A conserved cysteine, on which the sulfurtransferase TusA carries sulfur, sits in a loop at the edge of the site considered here. Beside it lies a largely helical surface of hydrophobic, polar and charged side chains, against which a nanobody was designed.

The target sequence was: MSEAAKVPSVQLNTRGLRCPEPVMMLHQAIRKAKAGDIVEVLATDPSTSWDIPKFCMHLGHELLLKEESLDENSNTEYRYLVQKG

The starting nanobody was: QVQLVESGGGLVQPGGSLRLSCAASGSIKMIFLMGWYRQAPGKQRELVAHITFFGSIEYADSVKGRFTISRDNAKNTVYLQMNSLKPEDTAVYYCNEQGVDDDDDDPDPSRFYNSWGQGTQVTVSS

Predicted structure:
């Protein structure tokens, strides 16, 4: 799938923020979005790896991407693309 | 406004058990995080346990294996089952809840809230 097909309209940088702030920010951004809009979430809190997929399932949004990577200090970073249903 | 009502504290002997509960009421749509903190005299308030609406749980190392947090989302209530209590668990236990006041008539969707109960005393003494 091309990069252009998954272009987010909003990016939320929640690195360094802890539960529940990343999922609350996602909720707020999704409320402002139009159906079909994509919200990108960047996070470091491992609870997001459970809470964001569940958020999507409970509220009828689509999780297009759930991605983990390591920074230069071997700390885990997470990236999510959430499409408003 | 979210109002928190705590119950279940008291005096218990070492090795005993107590169950705390905290019910939330008021103008709330979704409580993302419910938890328990405690503060002993002369110490800072510290996390005991918290649980998200979606089931993510964190415990302080000092209570793992002895305490169990749970929540009932339909009743907006969080519980803390405290087993194998020790004198060092003596403290005022505070309920904490964080969420969004997501009223359909409110044009400002950025209303995060962070609410605290008044505390319930737990005393573990022989």
């Amino acid at each position: 799938m091309s990069e252009a097909a998954k272009v987010p309209s909003v990016q939320l940088n929640t690195r360094g923020l802890r539960c529940p702030e990343p999922v609350m920010m996602l909720h707020q951004a999704i409320r402002k979005a139009k159906a079909g809009d994509i919200v990108e979430v960047l996070a470091t809190d491992p609870s997001t790896s459970w809470d964001i997929p569940k958020f999507c399932m409970h509220l009828g949004h689509e999780l297009l991407l759930k991605e983990e990577s390591l920074d230069e200090n071997s700390n885990t970073e997470y990236r999510y693309l959430v499409q408003k249903g | 406004q979210v109002q928190l009502v705590e119950s279940g504290g008291g005096l218990v002997q070492p090795g005993g058990s107590l169950r705390l509960s905290c019910a939330a009421s008021g103008s709330i749509k979704m409580i993302f995080l419910m938890g328990w903190y405690r503060q002993a005299p002369g110490k800072q308030r510290e996390l005991v346990a918290h649980i998200t609406f979606f089931g993510s749980i964190e415990y302080a190392d000092s209570v793992k294996g002895r305490f169990t947090i749970s929540r009932d989302n339909a009743k907006n209530t969080v519980y803390l089952q405290m087993n194998s209590l020790k004198p060092e668990d003596t403290a005022v236990y505070y309920c904490n809840e964080q969420g969004v006041d997501d009223d359909d008539d409110d044009p400002d969707p950025s209303r995060f809230y962070n609410s605290w109960g008044q505390g319930t005393q737990v005393t573990v003494s022989s």

All structures and binding effects were computed with a model rather than measured. Residues were numbered sequentially along each chain, not by an antibody scheme. Each trial mutated the best design so far, the incumbent, and was compared with it.

The first trial changed glycine 99 to valine and valine 100 to serine in CDR3, and predicted affinity was far lower. Val100 had rested against target Met24 and His27, with Gly99 grazing Met24, but the variant could not be placed reliably. Either lost hydrophobic packing or a stiffer loop may have been responsible.

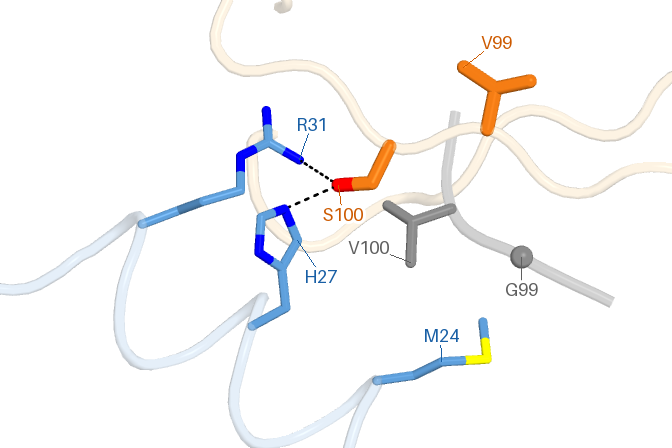
Glycine 99 to valine and valine 100 to serine, with old side chains in gray, new ones in orange, and target Met24, His27 and Arg31 in blue. Here and below, any dashes link polar atoms that lie close in one sampled model; the discussion ignores those that don't recur across predictions.

Mutating glycine 55 to alanine and serine 56 to glutamine in CDR2 left predicted affinity essentially unchanged. Position 56 exchanged a hydrogen bond to target Asp51 for packing against Ser47 and Trp50, perhaps an even trade, while position 55 still only brushed Trp50. Neither mutation was kept.

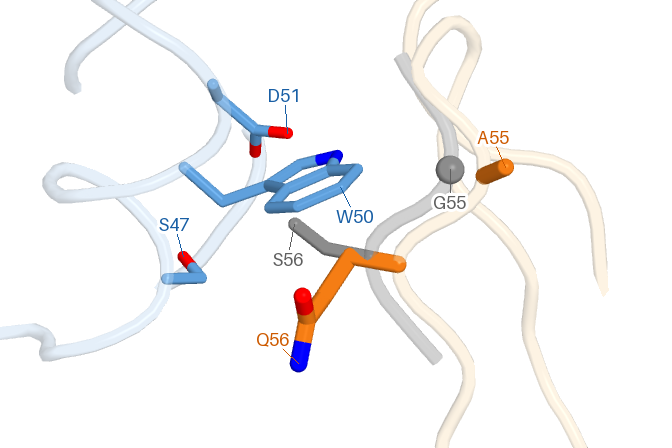
Glycine 55 to alanine and serine 56 to glutamine, beside target Ser47, Trp50 and Asp51.

Phenylalanine 54 to asparagine, also in CDR2, was computed to be unfavorable. The ring had lain against target Asp51, Lys54, Phe55 and His58, with a backbone hydrogen bond linking the residue to Trp50. No dependable pose emerged, and a small amide probably could not replace that packing.

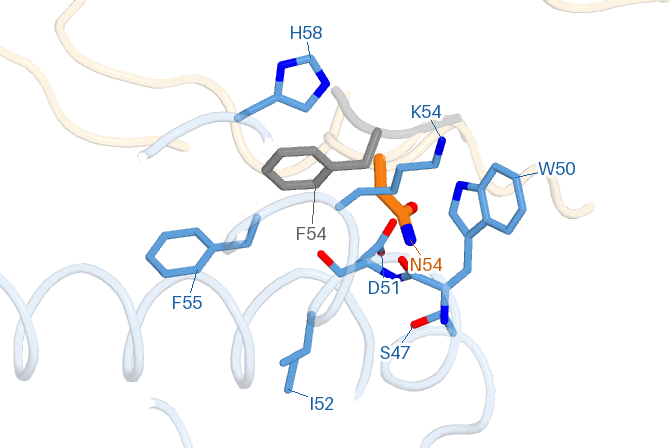
Phenylalanine 54 to asparagine, laid onto the earlier pose, with target Trp50, Asp51, Lys54, Phe55 and His58.

The CDR3 pair glutamine 98 to leucine and valine 100 to threonine was inferior by the score. Gln98 had contacted target Pro20, and Val100 the target's Met24 and His27; the variant's placement was uncertain. Position 100 had again become more polar, but its effect was again confounded by a second mutation.

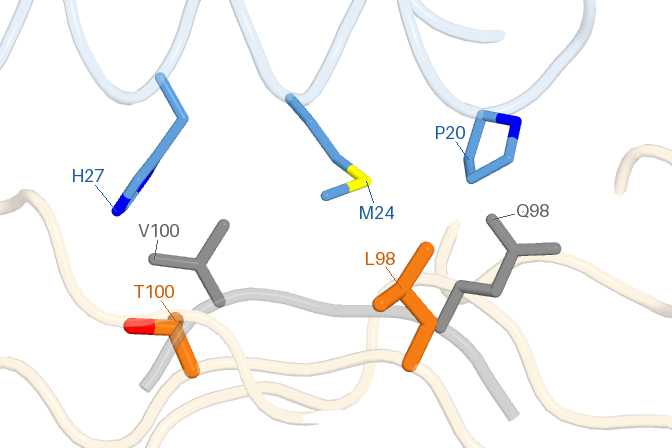
Glutamine 98 to leucine and valine 100 to threonine, near target Pro20, Met24 and His27.

With phenylalanine 32 to tyrosine in CDR1 and arginine 111 to glycine in CDR3, predicted affinity was higher. Phe32 had packed against target Val23, Met24 and His27, whereas Tyr32 lay against Cys19, Pro20, Val23 and Asp51 and hydrogen-bonded to the aspartate. Arg111 had made no steady contact, and Gly111 only grazed target His27. Binder His50 and Phe53 gained packing on target Cys19 and His58, respectively, while CDR3 lost some contacts with Met24, His27 and Arg31. A hydroxyl able to reach the carboxylate was a plausible cause, although the trial did not isolate it. Both mutations entered the incumbent.

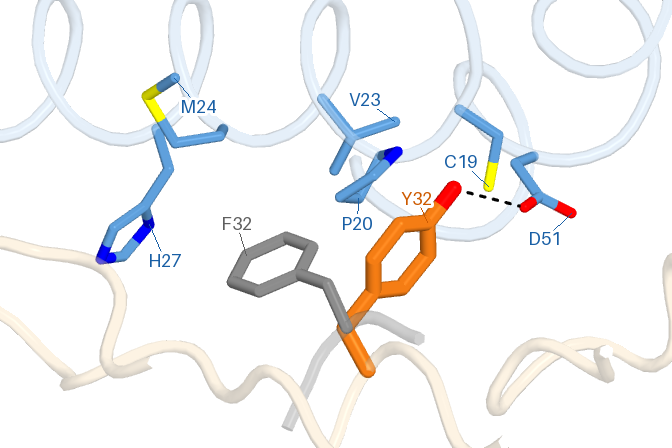
Phenylalanine 32 to tyrosine, among target Cys19, Pro20, Val23, Met24, His27 and Asp51.

Threonine 52 to aspartate in CDR2 was expected to reduce affinity sharply. Thr52 had packed against target Asp51 and hydrogen-bonded to it. The variant had no well-defined binding mode, probably because the mutation set like charges side by side.

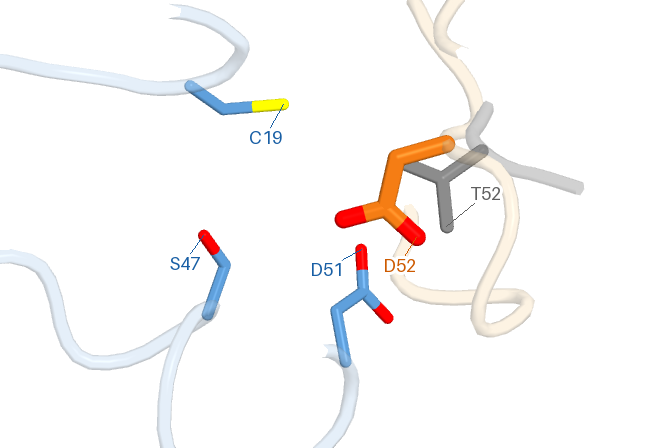
Threonine 52 to aspartate, laid onto the earlier pose, with target Cys19, Ser47 and Asp51.

Changing phenylalanine 54 to tryptophan gave a far lower predicted affinity. The complex could no longer be modelled with confidence. Aromatic character alone seemed insufficient, and the larger indole may not have fitted against target Lys54, Phe55 and His58.

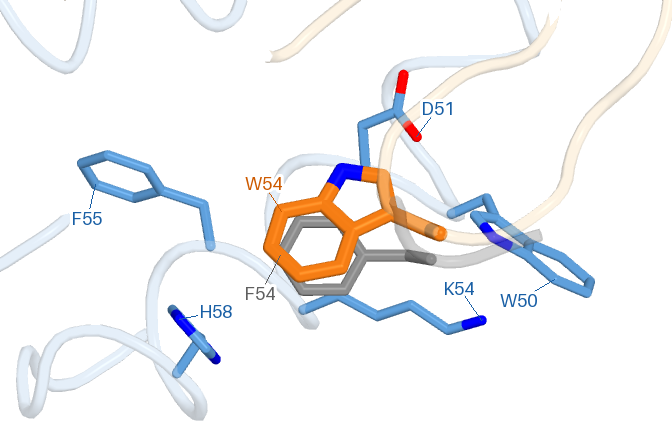
Phenylalanine 54 to tryptophan, beside target Trp50, Asp51, Lys54, Phe55 and His58.

Tyrosine 32 to leucine was computed to be strongly unfavorable, and no reliable pose was found. Leucine is hydrophobic but has neither ring nor hydroxyl, so it presumably could not cover target Pro20 and Val23 while also engaging Asp51.

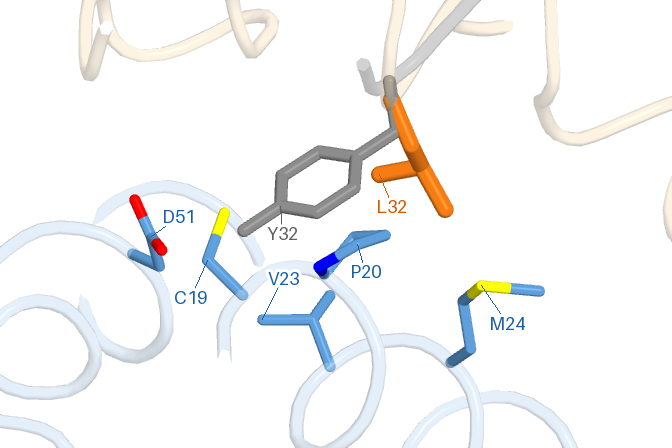
Tyrosine 32 to leucine, near target Cys19, Pro20, Val23 and Asp51.

The next trial, tyrosine 32 to glutamate, was inferior by the score. Glu32 packed against target Met24 and hydrogen-bonded to His27, leaving the tyrosine's site, perhaps repelled by Asp51. CDR3 regained contacts, including a salt bridge from Asp102 to target Arg31, but binder His50 lost its packing on Cys19.

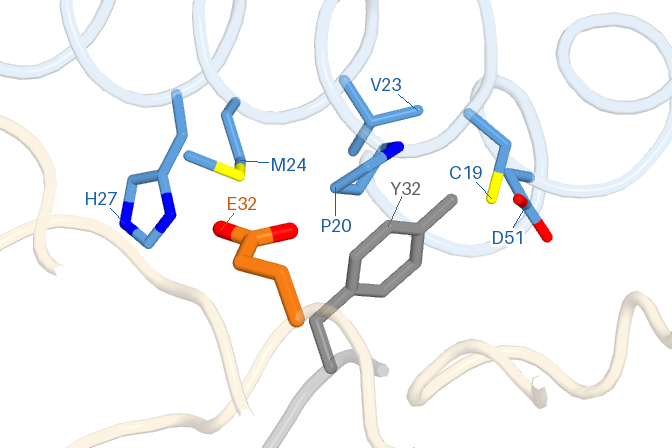
Tyrosine 32 to glutamate, with target Pro20, Val23, Met24, His27 and Asp51.

Together, threonine 52 to glutamine and aspartate 103 to glutamate were expected to reduce affinity greatly. In a shifted pose, Gln52 touched target Cys19 instead of bonding to Asp51, and binder Tyr32 also left Asp51 for Met24 and His27. Position 103 in CDR3, previously without a steady partner, merely skimmed target Arg31. Disruption around Asp51 was a likely explanation, though the mutations were not separated.

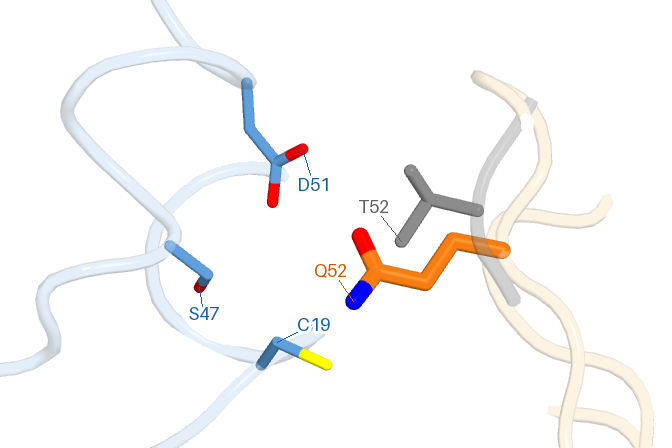
Threonine 52 to glutamine, beside target Cys19, Ser47 and Asp51.

Tyrosine 32 to tryptophan proved far inferior by the score. The model could not settle on a pose, suggesting that a bulkier ring without the hydroxyl was a poor match for the space between target Pro20, Val23 and Asp51.

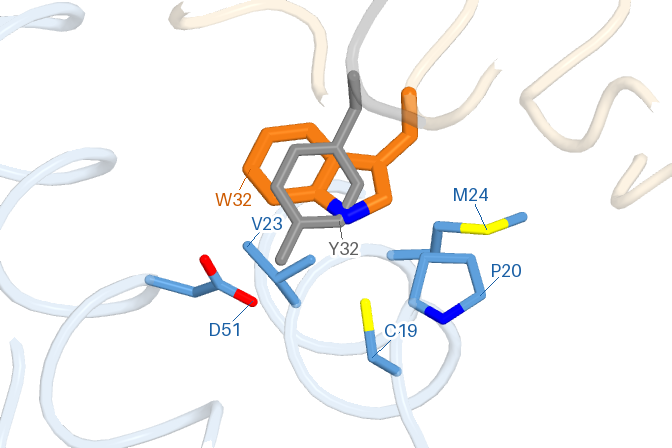
Tyrosine 32 to tryptophan, among target Cys19, Pro20, Val23, Met24 and Asp51.

For tyrosine 32 to serine, predicted affinity was much lower, and the binding geometry was unresolved. Serine retained a hydroxyl but was probably too short to carry it to target Asp51 or to cover Pro20 and Val23.

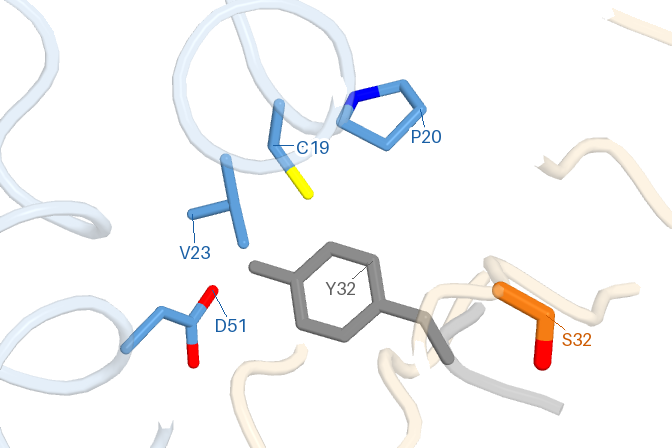
Tyrosine 32 to serine, near target Cys19, Pro20, Val23 and Asp51.

Leucine 33 to alanine in CDR1 was computed to be highly unfavorable. Leu33 had leaned on target Pro20, and the truncated variant lacked a credible pose. A methyl group likely left the proline's nonpolar ring poorly covered.

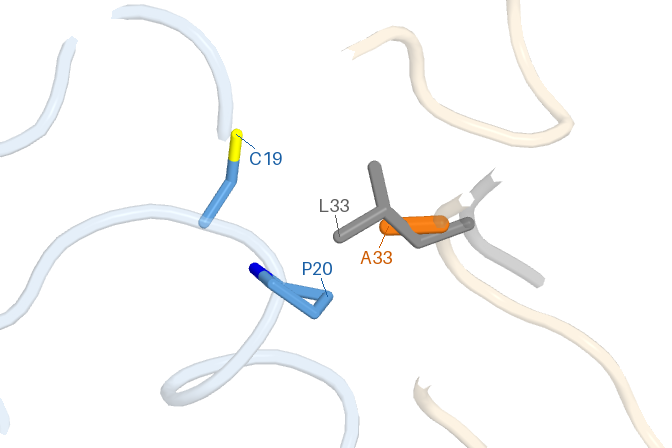
Leucine 33 to alanine, beside target Cys19 and Pro20.

Mutation of phenylalanine 54 to threonine was expected to reduce affinity severely. No trustworthy complex resulted, consistent with a short, branched side chain failing to span the target helix from Asp51 to His58.

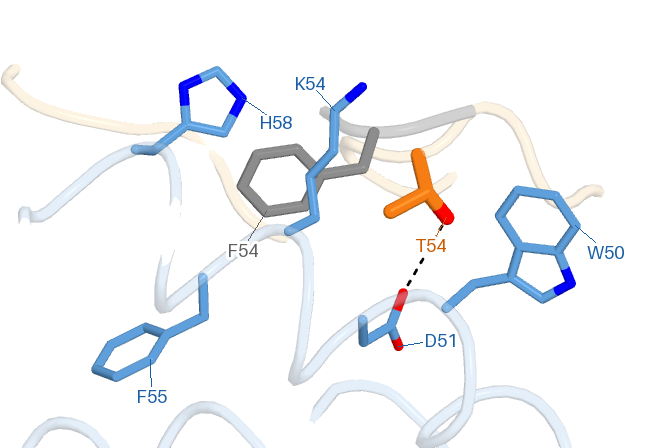
Phenylalanine 54 to threonine, with target Trp50, Asp51, Lys54, Phe55 and His58.

At the neighboring CDR2 position, phenylalanine 53 to serine was far inferior by the score. Phe53 had packed against target His58, and without it the nanobody's placement became doubtful. The ring may have shaped the loop as well as covering the histidine.

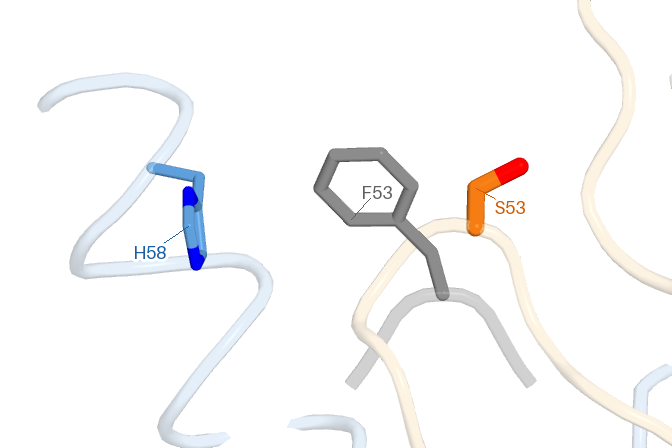
Phenylalanine 53 to serine, beside target His58.

Glutamate 58 to tyrosine in CDR2, combined with phenylalanine 112 to tyrosine in CDR3, was computed to be about neutral. The salt bridge from Glu58 to target Arg18 gave way to a glancing contact. Tyr112 kept the packing on target Met24 and added Gln28, while binder Tyr32 also reached Met24. These changes may have offset one another, and the incumbent was retained.

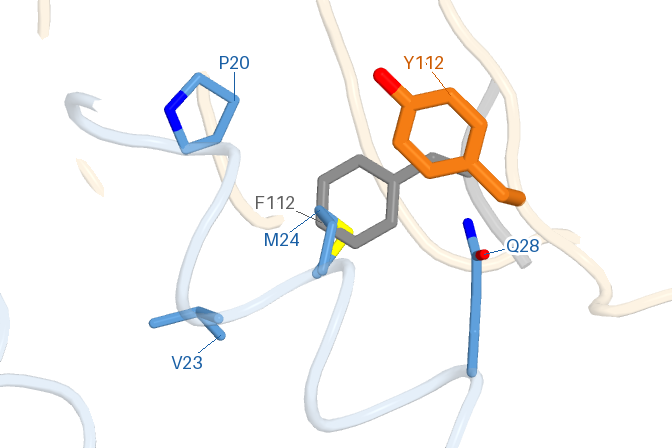
Phenylalanine 112 to tyrosine, near target Pro20, Val23, Met24 and Gln28.

Phenylalanine 54 to methionine lowered predicted affinity steeply and yielded no convincing pose. A flexible hydrophobic chain apparently could not stand in for the flat phenyl ring against target Lys54, Phe55 and His58.

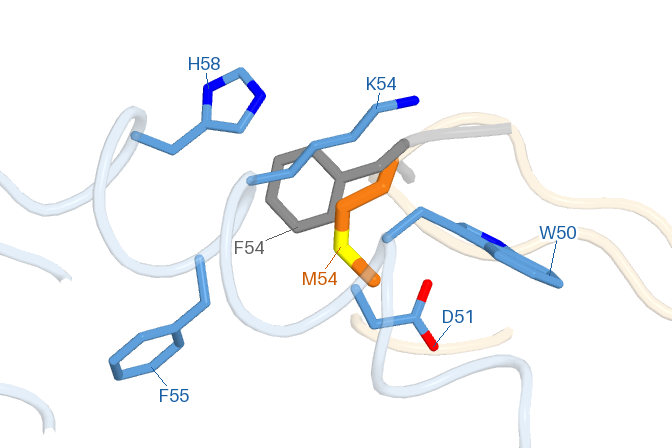
Phenylalanine 54 to methionine, with target Trp50, Asp51, Lys54, Phe55 and His58.

Pairing tyrosine 32 to phenylalanine with aspartate 108 to tyrosine was computed to be unfavorable. The pose shifted, and Phe32 returned to target Val23, Met24 and His27, with no bond to Asp51. Binder His50 lost target Cys19, although Val100 and Asp102 gained contacts. Position 108 in CDR3 stayed peripheral, brushing target Gln28 instead of Arg31. The result supported a role for the Tyr32 hydroxyl without isolating it.

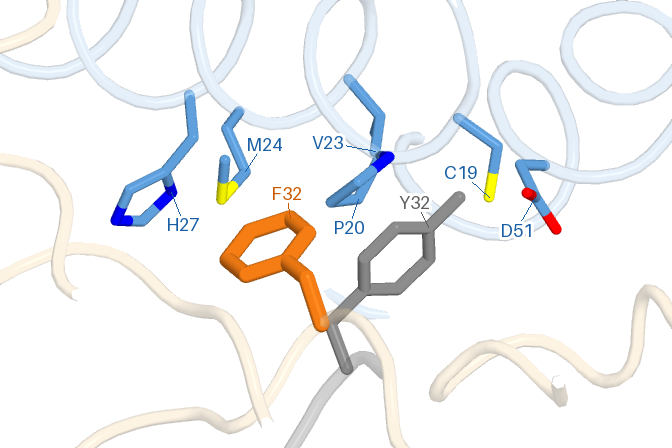
Tyrosine 32 to phenylalanine, among target Cys19, Pro20, Val23, Met24, His27 and Asp51.

Methionine 30 to phenylalanine in CDR1 was expected to enhance affinity greatly. Met30 had scarcely reached target His58, whereas Phe30 packed against both His27 and His58. In CDR3, Gln98 and Val100 gained packing on target Met24, and Asp102 recovered its hydrogen bond to His27. The rigid ring probably bridged the histidines, whose flat faces suit aromatic packing, and may thereby have helped seat CDR3. The mutation was kept.

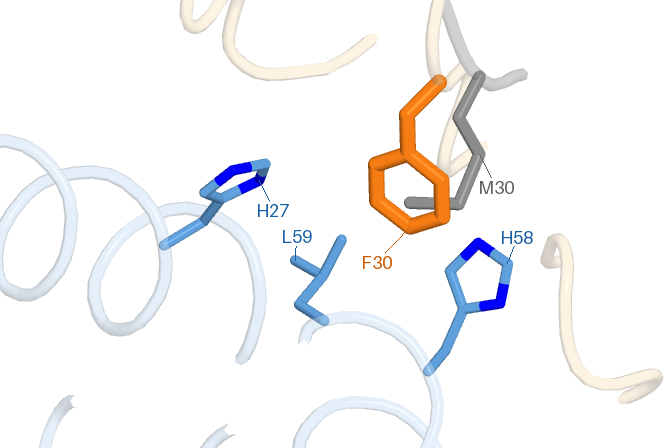
Methionine 30 to phenylalanine, beside target His27, His58 and Leu59.

The best design overall thus carried methionine 30 to phenylalanine, phenylalanine 32 to tyrosine and arginine 111 to glycine. It was far superior to the start by the score, and its interface was predicted with confidence.

Its sequence was: QVQLVESGGGLVQPGGSLRLSCAASGSIKFIYLMGWYRQAPGKQRELVAHITFFGSIEYADSVKGRFTISRDNAKNTVYLQMNSLKPEDTAVYYCNEQGVDDDDDDPDPSGFYNSWGQGTQVTVSS

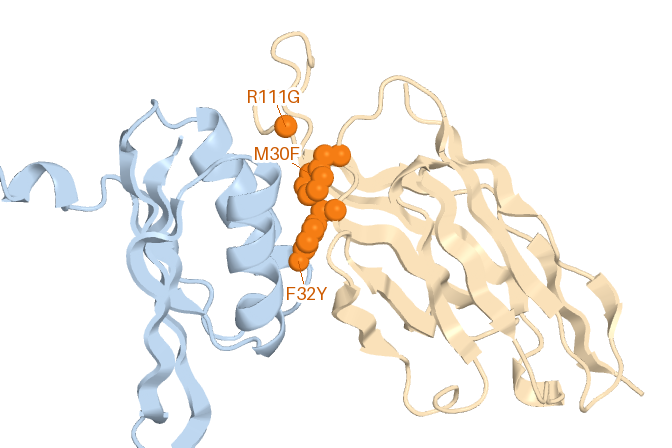
The final complex, with TusA in pale blue, the nanobody in pale orange and side chains that differ from the start as orange spheres.

Against this face of TusA, the predictions favored aromatic packing from CDR1 and CDR2, arranged around neutral hydrogen-bond donors to target Asp51. On the binder, this meant phenylalanine at position 30 against target His27 and His58, tyrosine at 32 reaching across Pro20 and Val23 to Asp51, and threonine at 52 bonding to the same aspartate. Leucine was preferred at binder position 33 over target Pro20, and phenylalanine at 53 and 54 along the helix bearing His58. CDR3 added packing around target Met24 and hydrogen bonds to His27, Gln28 and Arg31, while binder positions 55, 56, 58 and 112 tolerated the paired mutations tried. The predictions disfavored acidic side chains near target Asp51, truncation of binder Leu33 or Phe53, the pairs that made Val100 polar, and every tested replacement of Tyr32 or Phe54, whether smaller, more flexible or larger.